A proline on one of the target's helices, set between a lysine and a leucine, is the most distinctive residue of this site. The target is a bacterial DUF2249 domain-containing protein, and the binder is a 121-residue nanobody. Every structure and binding effect described here is computed, not measured.

Target sequence: MHYLARLPEGEQNDTAKETALTAEDRPLDVRSEAPARRHSLIFETWTSLGAGEGFVLINDHDPKPLYYQFAAEHDGEFTWDYQEEGPETWRVRIGRTAA

Starting binder: EVQLLESGGGEVQPGGSLRLSCAASGFTIEDYFMSWYRQAPGKQREWVSTIFYKGYTDYAESVKGRFTISRDNAKNTLYLQMSSLRAEDTAVYYCAANDYDDIDYGNPDYWGQGTLVTVKP

Co-folded model of the target and the binder:
């Protein structure tokens, strides 16, 4: 597996903006969704992200195929960080790179 | 009608090599991500390797460096080249196909019948 190198972040940061820029990433739990709907929900969420924003995908299997779709279609535009690696629950933070 | 037909299994000594084939009909393998799984006696079926569109590949840790997945789109055939085989690799090997839109390995749309690989102790 080829990991993307992490780039420096935080173009600028001001304490007055902490709450607006440091909000916790929202979860997107697709485990209760039919498999056929999971892909579209994930990409709707992805499309809604601004630069530097992300969400935490929660799935009942390793979403590795989704990683390769992002690598093929959005290389250099996304980050992918596992937060939980099964066996029953998988959590991945999927983020849009900073502008 | 969709079919996946595995072949190439057999008996081999430890350290030996085998090449498995999975001939697909009724769909175009290039439009799917294609995987190999295996099931040893008394064990749950486990994922071995997957090849994705644009040729990205991934492998279980237990087979990295010893197994190579590939495909021939003109023959609509998936392959698994296995080398440095060990007794622990003894299993029935299955090919499987997931729709391009699947986000994970769960619930492949199609399964083959399996081919037995036996690595002698």

Numbering runs sequentially along each chain, not by an antibody scheme. Each trial alters the parent sequence, meaning the best design so far.

Trial 1. How is D104Y expected to bind relative to the parent sequence?

Result: Binding is likely impaired. In CDR3, D104 hydrogen-bonds to target N59 and rests against target H61. Tyrosine keeps only the H61 contact, and neighbouring I103 loses its backbone hydrogen bond to target L66, suggesting that the ring displaces the loop.

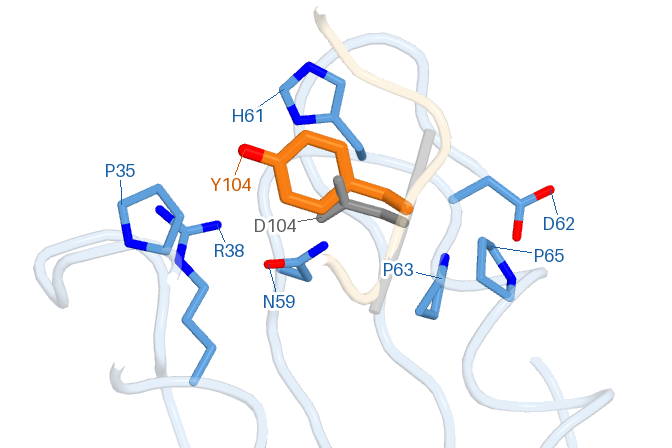
D104Y near target N59 and H61, with the old side chain gray, the new one orange and target residues blue. Only one of the repeated predictions is pictured each time, with dashes for its possible hydrogen bonds; the text follows the consensus of the predictions, so the two can differ.

Trial 2. Is D102Y+Y105R an improvement or a regression?

Result: A large predicted regression. In the parent sequence, D102 grazes target P65, while Y105 lies against target K64 and P65. The variant cannot be placed reliably. Arginine may be repelled by that lysine, but neither change is tested alone.

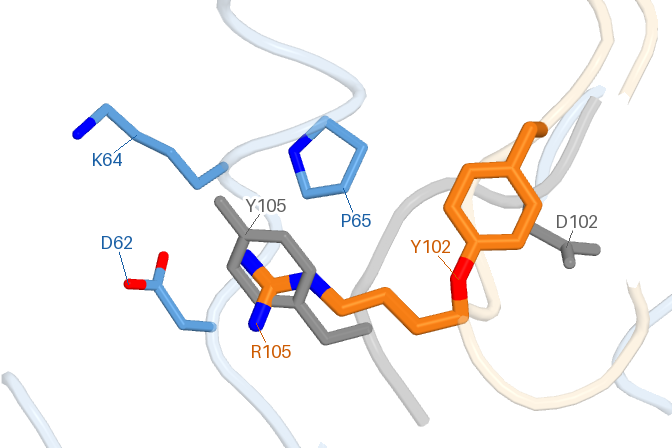
D102Y+Y105R beside target D62, K64 and P65.

Trial 3. Suppose N98L+Y105L is introduced. What happens to binding?

Result: It probably weakens. L98 brushes target P65, where asparagine has no steady contact, and L105 keeps the tyrosine's partners, target K64 and P65. Binder W47 also reaches that lysine. These contacts do not explain the decline.

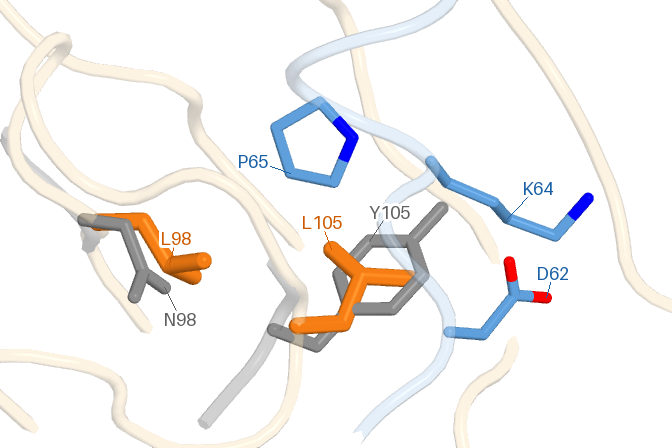
N98L+Y105L with target D62, K64 and P65.

Trial 4. Does D104R bring about stronger binding?

Result: No, predicted binding weakens greatly. Binder D104 sits near the like charge of target D60, so a positive residue might seem suitable, yet arginine leaves no dependable binding arrangement. The short aspartate's hydrogen bond to target N59 may matter more than that repulsion.

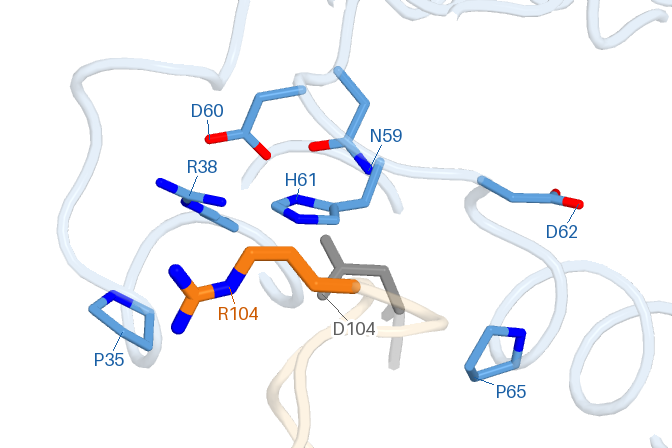
D104R among target R38, N59, D60 and H61.

Trial 5. What impact does K54W have on binding strength?

Result: Computed strength falls sharply. K54, in CDR2, leans on target A72, and with tryptophan the binder's placement becomes uncertain. A rigid double ring perhaps cannot fit where the flexible lysine meets the helix.

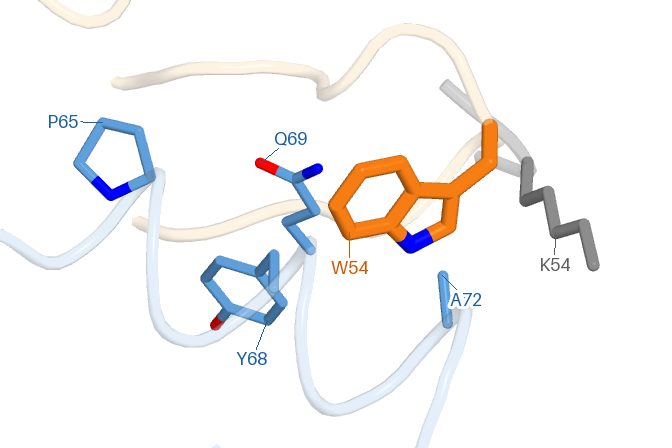
K54W laid onto the parent sequence's pose, near target Y68, Q69 and A72.

Trial 6. Which binds more strongly, D104K+G106T or the parent sequence?

Result: The parent sequence, by a wide predicted margin. The variant has no reliable pose. It removes the aspartate that bonds to target N59 and puts a branched residue where glycine skims target H61; either change could be responsible.

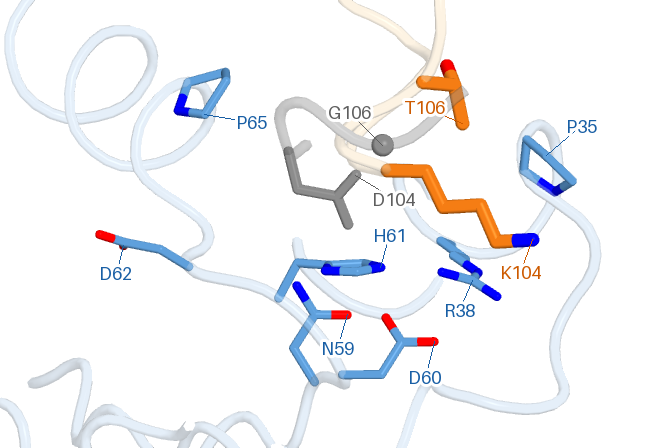
D104K+G106T near target N59, D60 and H61.

Trial 7. What is the expected outcome of D101S?

Result: Binding is likely improved, and the change is kept. Serine touches target H39 just as aspartate does, while binder K54 gains a hydrogen bond to the backbone of target A72. A neutral residue may be easier to shield from water here than a carboxylate.

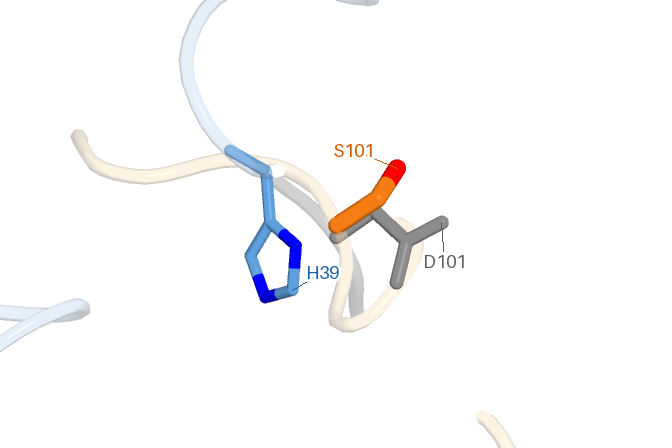
D101S beside target H39.

Trial 8. Does Y100K+G106S improve on the new parent sequence or fall behind it?

Result: It is a predicted improvement, and both changes carry forward. S106 settles against target H61, where glycine has no steady contact in the parent sequence. Y100 grazes target H39 and Q69, and K100 only the latter. Binder Y53's contact and K54's hydrogen bond with target A72 are lost. The serine contact may explain the gain, but the changes are not separated.

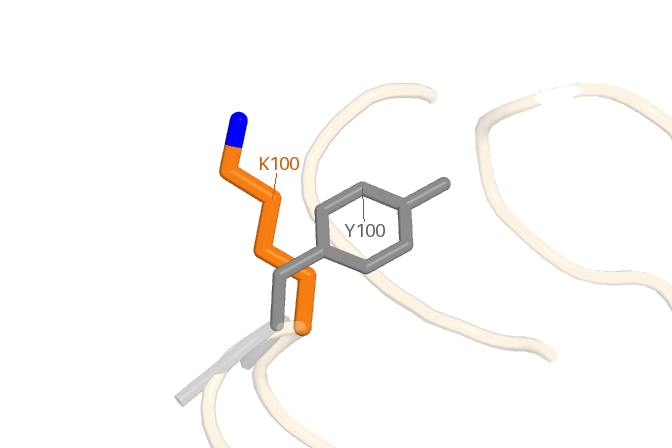
Y100K, with no target residue close enough to draw.

Trial 9. If F52I+S106Q is introduced, how does binding respond?

Result: It probably weakens a great deal. F52, in CDR2, spans target P65 and Y68, whereas isoleucine reaches only Y68. Q106 gives up target H61, and I103 loses its backbone bond to target L66. Regaining the two interactions with target A72 evidently does not compensate.

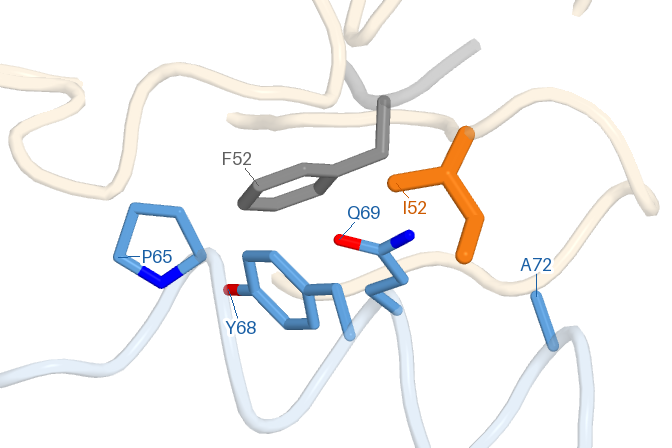
F52I facing target P65, Y68, Q69 and A72.

Trial 10. Does F52L bind more strongly than the parent sequence?

Result: No, modelled binding weakens. Leucine still meets target P65 and Y68, but binder Y56 loses contact with target A71. A flat aromatic face probably fits the proline and tyrosine rings better than a branched chain does.

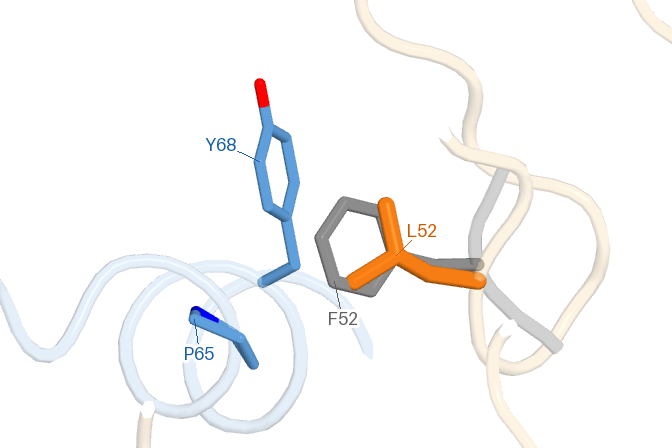
F52L beside target P65 and Y68.

Trial 11. How does D104T affect binding strength?

Result: Predicted strength drops steeply. The aspartate's contacts with target N59 and H61 give way to an uncertain pose. Threonine can hydrogen-bond, but its neutral, branched side chain appears to be a poor substitute for a carboxylate.

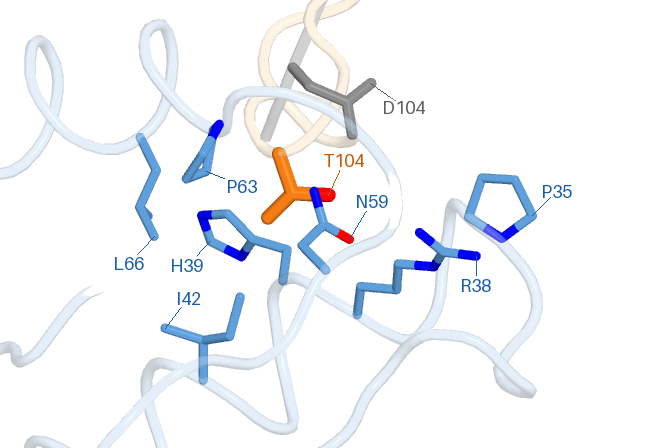
D104T with target R38, H39 and N59.

Trial 12. Between I103T and the parent sequence, which binds more tightly?

Result: The parent sequence is predicted to be far stronger. I103 nestles among target R38, H39, I42 and L66, and the threonine variant finds no settled placement. Being smaller and more polar, threonine probably fills this partly hydrophobic pocket poorly.

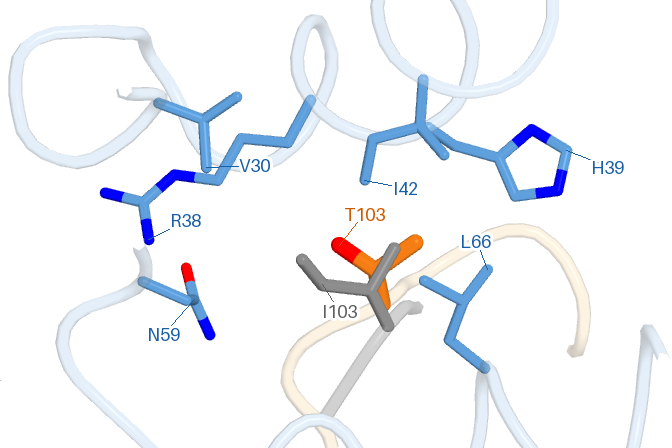
I103T laid onto the parent sequence's pose, among target R38, H39, I42 and L66.

Trial 13. How is F33W+I103Y expected to fare?

Result: Binding is likely much impaired. F33, in CDR1, lies on target P65, and I103 occupies the pocket by target I42 and L66. With both enlarged, the complex cannot be modelled with confidence. Crowding is plausible at either position.

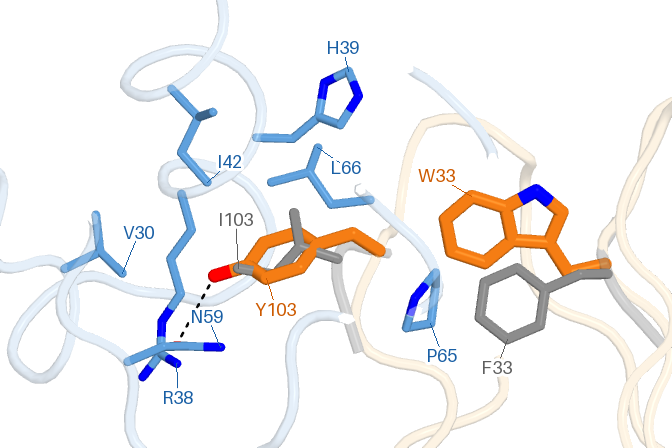
F33W+I103Y near target I42, P65 and L66.

Trial 14. For binding, is D104S a step forward or back?

Result: A large predicted step back. Serine loses the hydrogen bond to target N59 and only skims the surrounding residues. Binder S106 also leaves target H61, and binder D58 leaves target Y68. Aspartate thus seems to position more of the interface than its own contacts suggest.

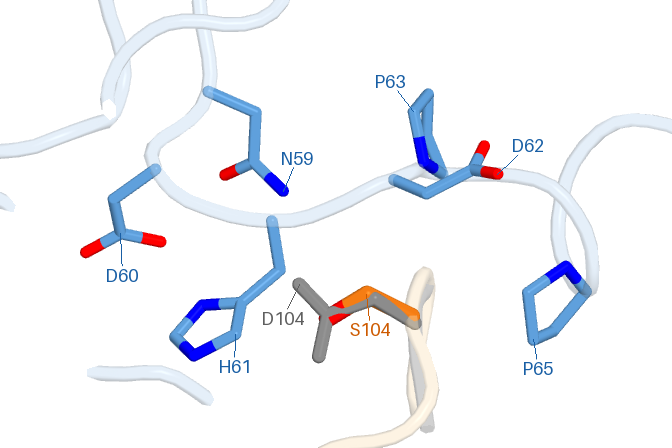
D104S alongside target N59, D60, H61 and D62.

Trial 15. Suppose F52I is made alone. What happens to binding?

Result: It probably becomes much weaker. Isoleucine again keeps target Y68 and loses target P65, so this change needs no help from S106Q to do harm. Leucine retains both contacts and costs less, which suggests that covering the proline matters.

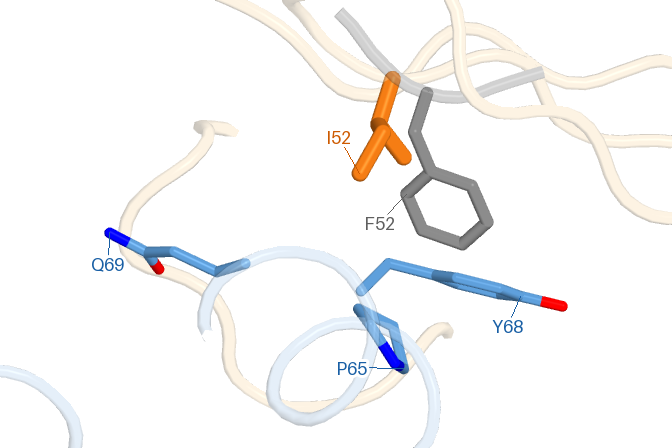
F52I near target P65, Y68 and Q69.

Trial 16. Does S106R strengthen binding?

Result: No, computed binding weakens greatly. Arginine keeps serine's contact with target H61, adds a hydrogen bond to it and forms a salt bridge with target D60. However, it also approaches the positive target R38. That repulsion, or the added bulk, may outweigh the new bonds.

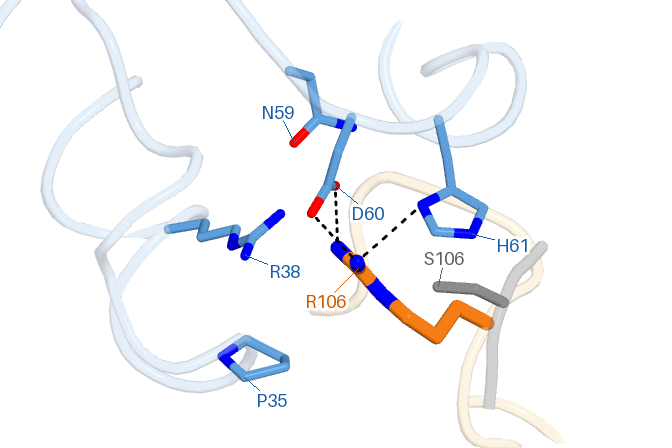
S106R among target R38, D60 and H61.

Trial 17. What does S101Y do to binding strength?

Result: Predicted strength increases, and the change is kept. Tyrosine maintains the contact with target H39, and the backbones of binder K100 and D102 both gain hydrogen bonds to target Q69. The ring may steady CDR3 in a shape that presents its backbone to the glutamine.

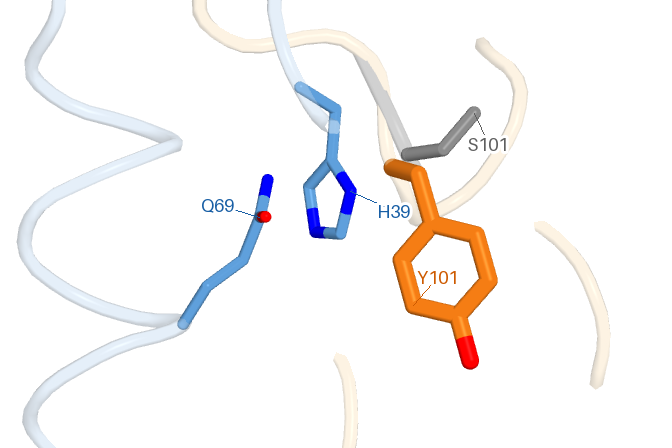
S101Y with target H39 and Q69.

Trial 18. Which binds more strongly, Y105H or the parent sequence?

Result: Neither; they are predicted to be about equivalent, and Y105 stays. Histidine rests on target P65 as tyrosine does, so the smaller ring seems sufficient for this contact.

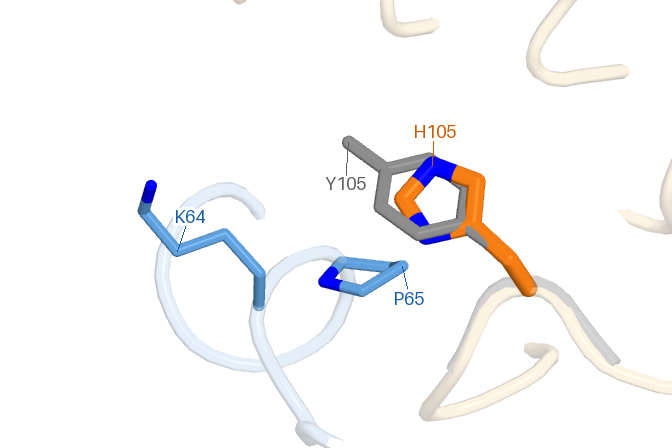
Y105H beside target K64 and P65.

The best design overall carries Y100K+D101Y+G106S. It is predicted to bind far better than the starting binder, and its interface is modelled with confidence.

Final binder: EVQLLESGGGEVQPGGSLRLSCAASGFTIEDYFMSWYRQAPGKQREWVSTIFYKGYTDYAESVKGRFTISRDNAKNTLYLQMSSLRAEDTAVYYCAANDKYDIDYSNPDYWGQGTLVTVKP

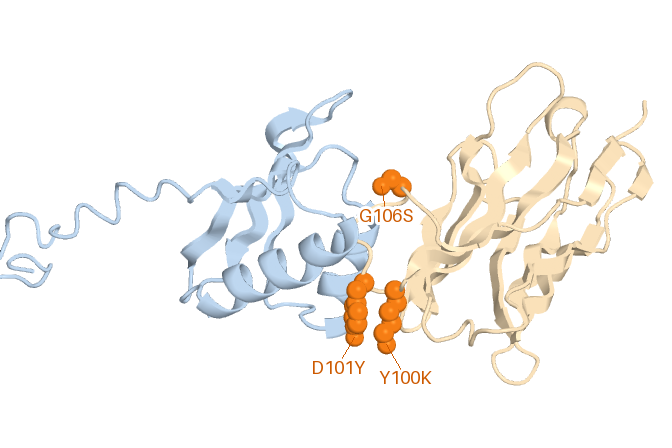
The whole final complex, with the target pale blue, the binder pale orange and the side chains that differ from the start as orange spheres.

Against this target, the predictions favor a binder anchored by three residues: isoleucine at 103 in the pocket of target R38, H39, I42 and L66, aspartate at 104 bonding to target N59, and phenylalanine at 52 across target P65 and Y68. They also favor tyrosine at 101 against target H39, a tyrosine or histidine ring at 105 on the proline, and a small serine at 106 by target H61, whose gain is seen only together with K100. Binder Y53, Y56 and D58 add modelled contacts along the target helix, although no trial tests them.

The predictions argue against replacing binder D104 despite its acidic neighbour, putting threonine at 103, swapping the ring at 52 for a branched chain, and placing tryptophan at 54 or arginine at 106.